# Fitting a helical minibinder to an archaeal ferredoxin

A protein surface that mixes rings, charges and exposed backbone poses an awkward chemical problem. A partner has to cover the nonpolar parts closely without stripping water from polar groups that it cannot satisfy. The target here, an archaeal ferredoxin component of the naphthalene 1,2-dioxygenase/salicylate 5-hydroxylase systems, presented such a surface to a 94-residue minibinder.

Target sequence: MTKFLVDKAVNIPEGKLKNITAAGKEIVIANVKGEYYAINNICTHAGAELHEGVLEGKELICPWHGAKWDVQTGDLIWFPQKLKNQQSYNVLIEGDNVFVEI

Starting binder: MKKKERKKFKKDADRMLRNFLKVLRQKESPITLEKVERFFDEALGYVLGKKLPKLFREFMKELKREFKKVEHASKEEQIRAIIRLFKELMKKVR

Co-folded model of the target and the binder:
């Protein structure tokens, strides 16, 4: 697995989302009370970009149809239809920098 | 629509709307006709387009007409219109 720079930690404040493209994957990183989590940015329902949604704790609300995703696991929290889980990724903090492993 | 199926649909539709409104209220970007039409068409059309297609077609026409009246209004007015239209649709789902 290879780590990729996301940003400096200060650029992703608590409660904020950051998207990147690395190794051909779109990834959203969430800062939840100082802990950083990463999942695939493309909602499996219809392809909405999840970084444009709303983060409530560890729950990321898809901006199009309101599916709720767990940013730690990528698991579907709620939607009226069964959806494929979002891929999750490990996040590493090294010094002032946030990295994602792909 | 069967009674059990109708109750589940209305419950799920209400929850989808509440989640959609959280996004609309929190994001600073404007509420556009495109966003509203996408929500109703894709979130509710999966069921209504199949089970009640005439009702759904007439609703989507009404949605476009009614939202255009508030397209340049305040966010609060736009949200009130969305909620009113949703409630009117749910009353017609039988």
């Amino acid at each position: 697995m290879t780590k990729f720079l996301v940003d400096k930690a200060v650029n992703i404040p608590e409660g904020k989302l950051k998207n990147i493209t690395a190794a051909g994957k779109e990834i959203v990183i969430a800062n939840v009370k100082g802990e950083y989590y990463a999942i695939n940015n493309i909602c499996t329902h219809a392809g909405a970009e999840l970084h444009e949604g709303v983060l409530e704790g560890k729950e990321l609300i898809c901006p199009w149809h309101g599916a709720k995703w767990d940013v730690q696991t990528g698991d579907l929290i709620w939607f009226p239809q069964k959806l494929k889980n979002q891929q999750s990724y490990n996040v590493l903090i090294e010094g002032d920098n946030v990295f994602v492993e792909i | 629509m069967k009674k059990k199926e109708r109750k589940k649909f209305k419950k799920d539709a209400d929850r989808m709307l509440r989640n959609f409104l959280k996004v609309l209220r929190q994001k600073e970007s404007p509420i556009t006709l495109e966003k509203v039409e996408r929500f109703f068409d894709e979130a509710l059309g999966y069921v209504l387009g199949k089970k009640l297609p005439k009702l759904f077609r007439e609703f989507m026409k009404e949605l476009k007409r009614e939202f255009k009246k508030v397209e340049h209004a305040s966010k609060e007015e736009q949200i009130r219109a969305i909620i009113r239209l949703f409630k009117e649709l749910m009353k017609k789902v039988r």

All structures and outcomes were computed rather than measured, with each mutation's effect inferred from a model's assessment of the interface. Every variant was built on and compared with the best binder so far, called the parent.

## 1. E42N

Binder E42, on helix 2, lay against target H65 and hydrogen-bonded to it. When it became asparagine, the predicted result was impaired binding, and the parent stayed.

N42 kept both interactions, but neighbouring binder A43 lost contact with H65. The shorter, neutral side chain may have changed how the helix settled.

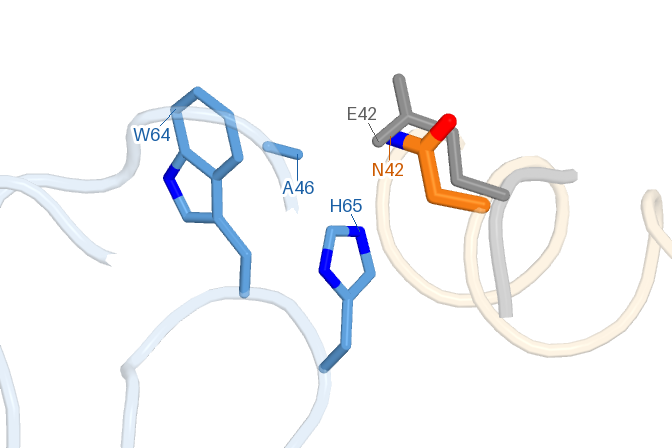
E42N beside target A46, W64 and H65, with the old side chain gray, the new one orange and target residues blue. Each close-up shows one of several predicted models, with close polar atoms joined by dashes; the text counts only contacts that most of the models share.

## 2. K22N and Q26W

On binder helix 1, K22 formed a salt bridge with target E56, touched I61 and sat near the target's similarly charged K68. Binder Q26 rested on target V54. The double mutant was modelled as a worse binder and set aside.

N22 hydrogen-bonded to E56, and W26 still touched only V54. Losing the salt bridge and lysine's packing could explain this, although neither mutation was tested alone.

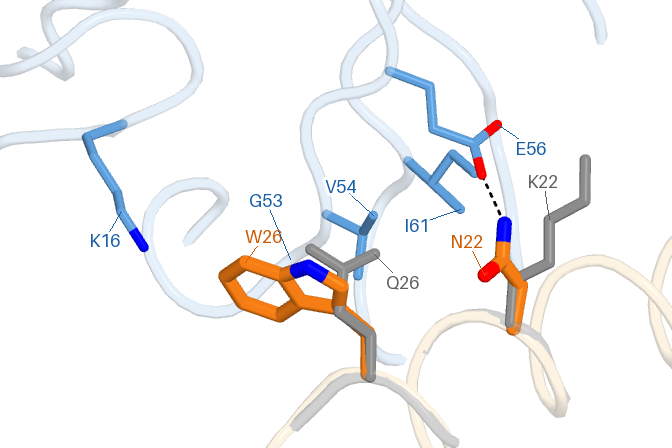
K22N and Q26W with target K16, G53, V54, E56 and I61.

## 3. Y46E and E76K

Binder Y46, on helix 2, leaned on target Q81, while E76, on helix 4, had no consistent partner on the target. Together, the mutations seemed to enhance predicted affinity, and both were carried forward.

Neither new residue held a stable target contact in this model, so the contacts do not explain the gain or assign it to either mutation.

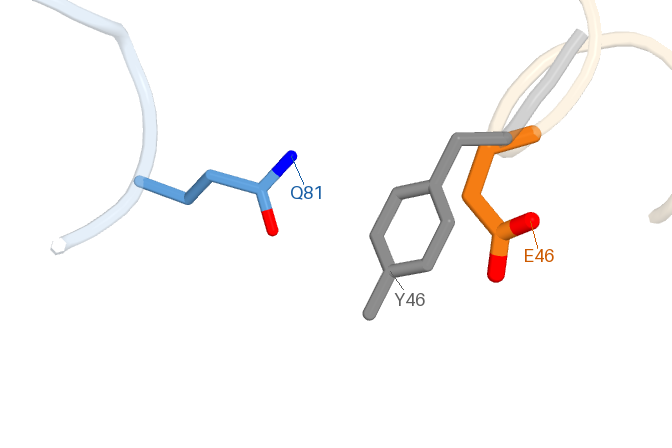
Y46E beside target Q81.

## 4. V23L and E42I

Binder V23, on helix 1, sat against target V54 and P63, while binder E42 engaged target H65. The computed verdict on this pair was a large loss of binding, and it was dropped.

The variant could not be placed reliably on the target. Leucine may have crowded a snug site, or β-branched isoleucine may have fitted poorly beside H65.

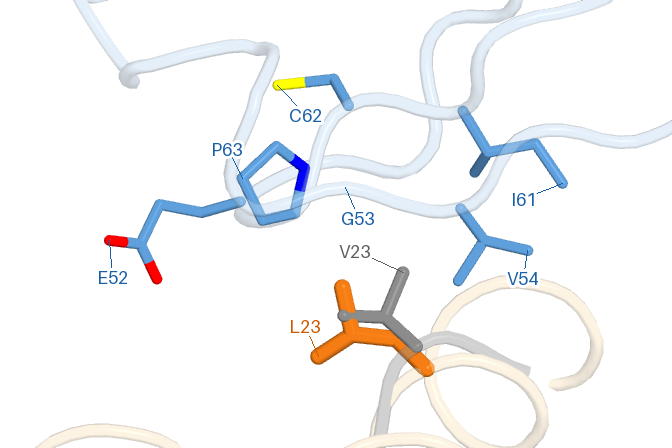
V23L among target E52, G53, V54, I61, C62 and P63.

## 5. M16Q

Binder M16, on helix 1, nestled against the rings of target W78, F79 and P80. Changing it to glutamine severely impaired predicted binding, so methionine stayed.

Q16 still touched W78 and P80 and gained a hydrogen bond to the backbone of target H65, but no longer met F79. That bond probably could not repay the cost of burying a polar amide.

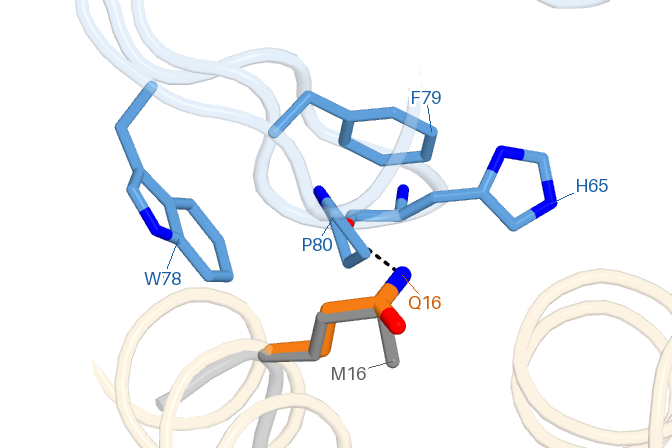
M16Q with target H65, W78, F79 and P80.

## 6. M16Q and E42N

This variant put amides in place of both M16, which faced the target's W78–P80 stretch, and E42, which faced target H65. It was predicted to be a much worse binder and was discarded.

No dependable binding arrangement emerged. Each mutation had been unfavorable separately, and nothing suggested that one compensated for the other.

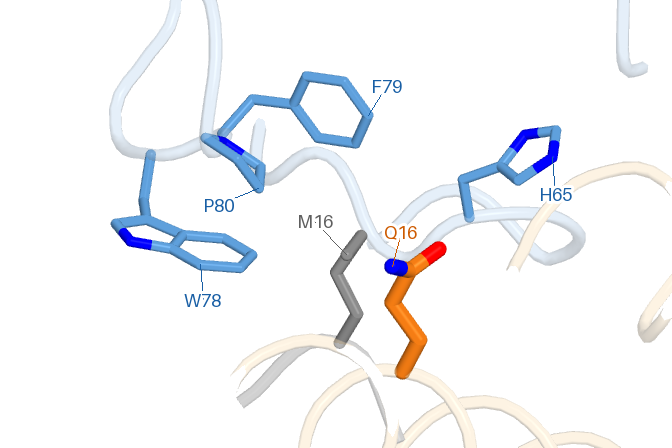
The M16Q mutation of this pair, near target H65, W78, F79 and P80.

## 7. M16W

Tryptophan replaced the binder methionine lying against target W78, F79 and P80. This appeared to diminish modelled affinity sharply, leaving the parent in place.

The binder's position was too uncertain to read contacts from. Plausibly, a large rigid ring could not follow a contour that suited flexible methionine.

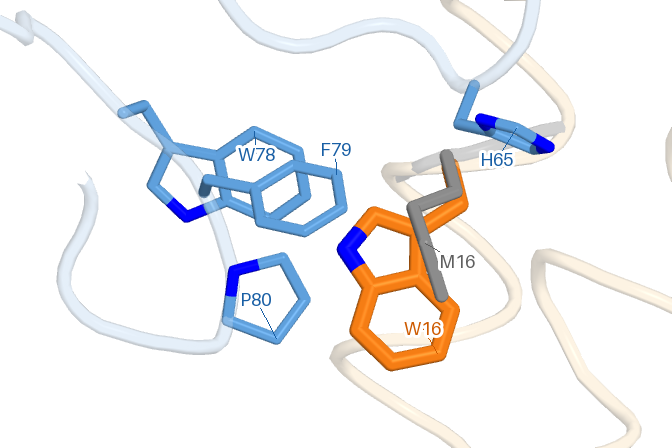
M16W laid onto the parent's pose, with target H65, W78, F79 and P80.

## 8. M16H

Histidine offered a smaller ring where binder M16 met the same three target residues. The prediction was a heavy loss of binding, and the mutation was not kept.

Again there was no trustworthy pose. Taken with glutamine and tryptophan, this suggested that the site preferred a side chain both nonpolar and pliable.

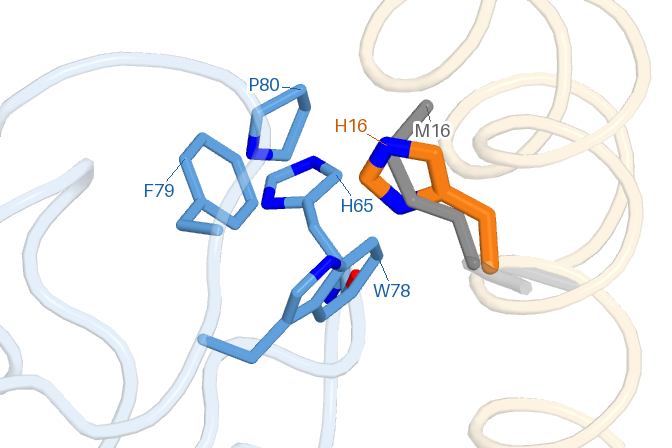
M16H near target H65, W78, F79 and P80.

## 9. E42F

Binder E42, whose only target partner was H65, became phenylalanine. What followed was stronger predicted binding, and this variant became the parent.

F42 gave up the hydrogen bond but touched target H45, H65, F79 and Q81. Binder V23 also reached target I61, and the backbone of binder R38 hydrogen-bonded to H65. A broad aromatic face probably filled space that glutamate and asparagine had left open.

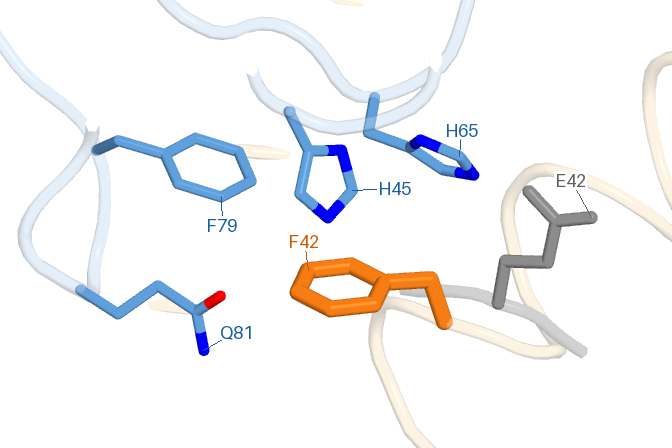
E42F among target H45, H65, F79 and Q81.

## 10. L44V

Binder L44, on helix 2, made no lasting contact with the target. With valine there, the model indicated a better binder, and the mutation was adopted.

V44 made no such contact either, leaving no direct explanation. A shift in packing between the binder's own helices is one possibility.

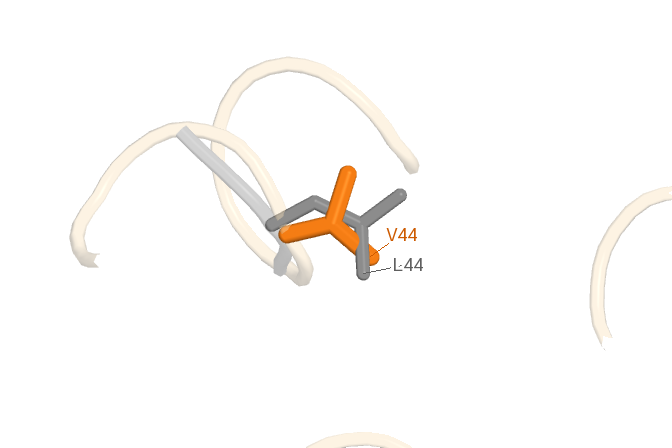
L44V, with no target residue close enough to be drawn.

## 11. K27S

Binder K27, in the loop after helix 1, touched target E52 and hydrogen-bonded to the backbone of target G53. Serine seemed to leave predicted affinity about intact, and the parent was retained.

S27 had no persistent target contact, suggesting that lysine's interactions contributed little overall.

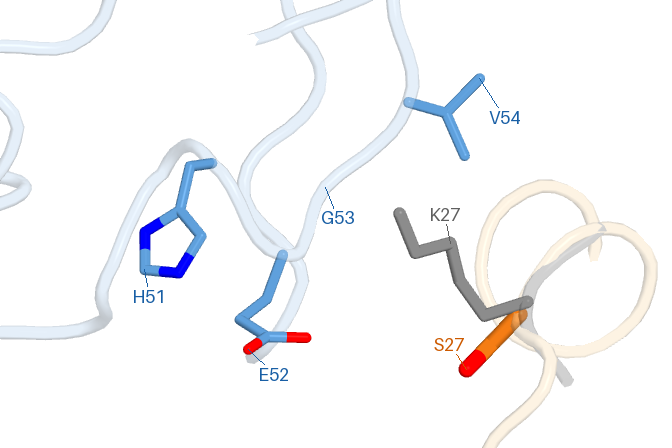
K27S near target H51, E52, G53 and V54.

## 12. K27R

The same lysine, beside target E52 and G53, next became arginine. The computed call was essentially no change in binding, so K27 remained.

R27 hydrogen-bonded to the E52 backbone and lay against target E52 and V54. Competition from water may make such loop contacts worth little.

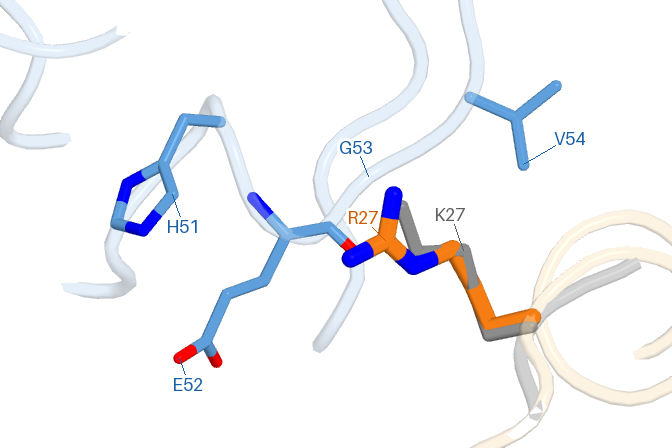
K27R near target H51, E52, G53 and V54.

## 13. R15L and F39V

Binder R15, on helix 1, rested on target W78 close to the target's positive K68. Binder F39, on helix 2, touched target H65. Changing both greatly impaired predicted binding, and neither mutation was kept.

L15 still met W78, but V39 only grazed target W64 and H65. Binder R38 gained packing against H65, while binder E46 lost a hydrogen bond to target Q81 that was present in the parent. Removing the F39 ring is a plausible cause, though it was not isolated.

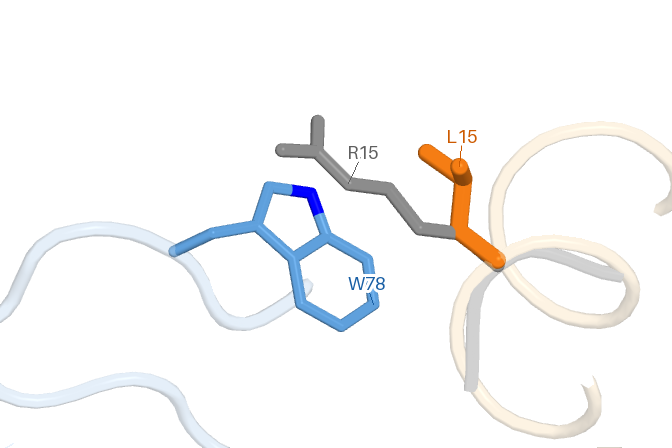
R15L beside target W78.

## 14. F42L and E46L

Binder F42 spanned target H45, H65, F79 and Q81, and binder E46 hydrogen-bonded to Q81. The double leucine variant was modelled as a far poorer binder and was rejected.

L42 kept three partners but lost Q81, which L46 merely brushed. Binder M16 picked up contact with F79, while binder N19 lost target I61. A looser hold around Q81 may explain the outcome, with either mutation potentially responsible.

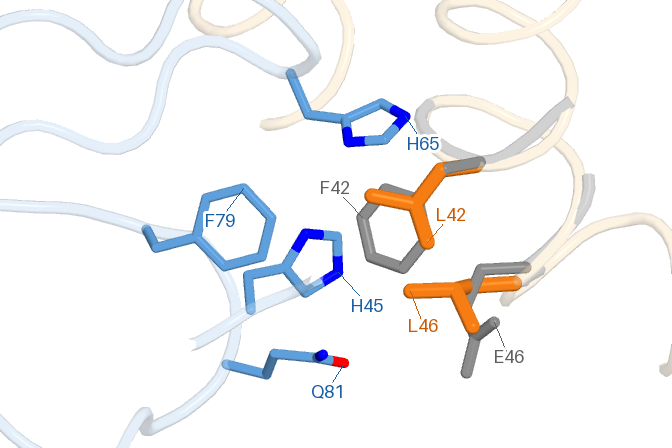
F42L and E46L with target H45, H65, F79 and Q81.

## 15. R15I

Binder R15, next to target W78 and K68, was now changed alone, to isoleucine. Predicted affinity appeared about the same, and arginine stayed.

I15 preserved the W78 contact and removed the pairing of like charges, which apparently had cost little. This tolerance pointed toward F39V as the trouble in variant 13, although isoleucine and leucine need not behave alike.

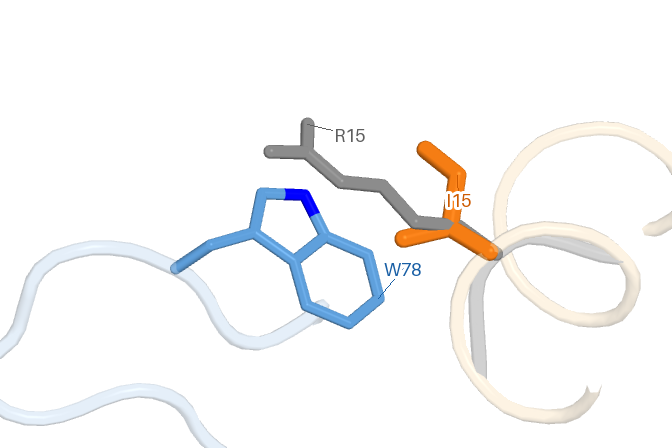
R15I beside target W78.

## 16. F20E

Binder F20, on helix 1, only skimmed target P63 and W64. The binding prediction for glutamate there was a large loss, so the parent stood.

E20 made glancing contacts along target residues C62 to G66. Binder N19 lost target I61, and binder F39 lost target H65. F20 may have braced both contact helices from a sheltered position where a charge would be costly.

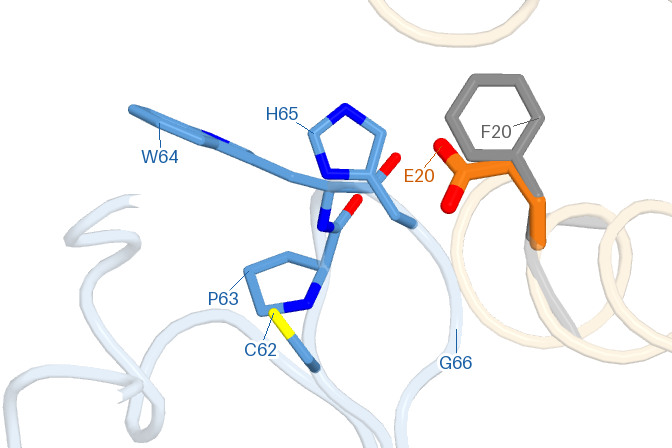
F20E with target C62, P63, W64, H65 and G66.

## What this target wants from a binder

The best design was variant 10, carrying E42F, L44V, Y46E and E76K. It was predicted to bind far better than the starting design, with a confidently modelled interface.

Final binder: MKKKERKKFKKDADRMLRNFLKVLRQKESPITLEKVERFFDFAVGEVLGKKLPKLFREFMKELKREFKKVEHASKKEQIRAIIRLFKELMKKVR

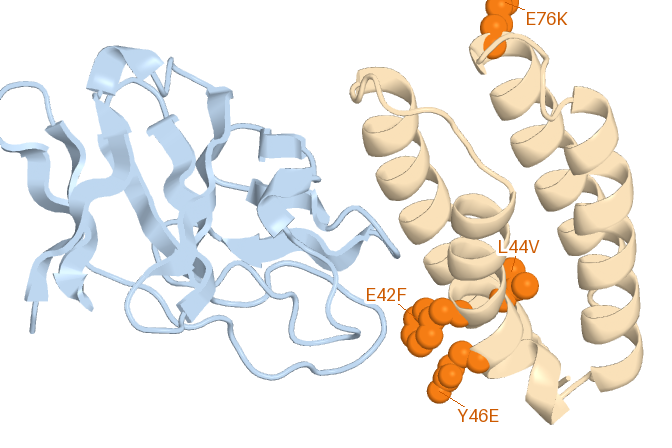
The whole final complex, with the target pale blue, the binder pale orange and side chains that differ from the start as orange spheres.

The predictions favor two helices presenting well-fitted nonpolar groups to the target's rings. Binder position 16 is best served by flexible methionine against target W78 and P80, and position 42 by phenylalanine against target H45, H65, F79 and Q81. They also favor keeping binder F20 and, on evidence from paired mutations only, F39 and V23.

Around that core, the best model paired binder N19 with the target G66 backbone, binder K22 with target E56, and binder E46 with target Q81, though their separate contributions were untested. Binder positions 15 and 27 tolerated the single substitutions tried, and valine was preferred to leucine at 44 without directly engaging the target.

The predictions argue against polar or bulky replacements at binder position 16, a negative charge at 20, and assuming that a residue is dispensable because it hardly meets the target.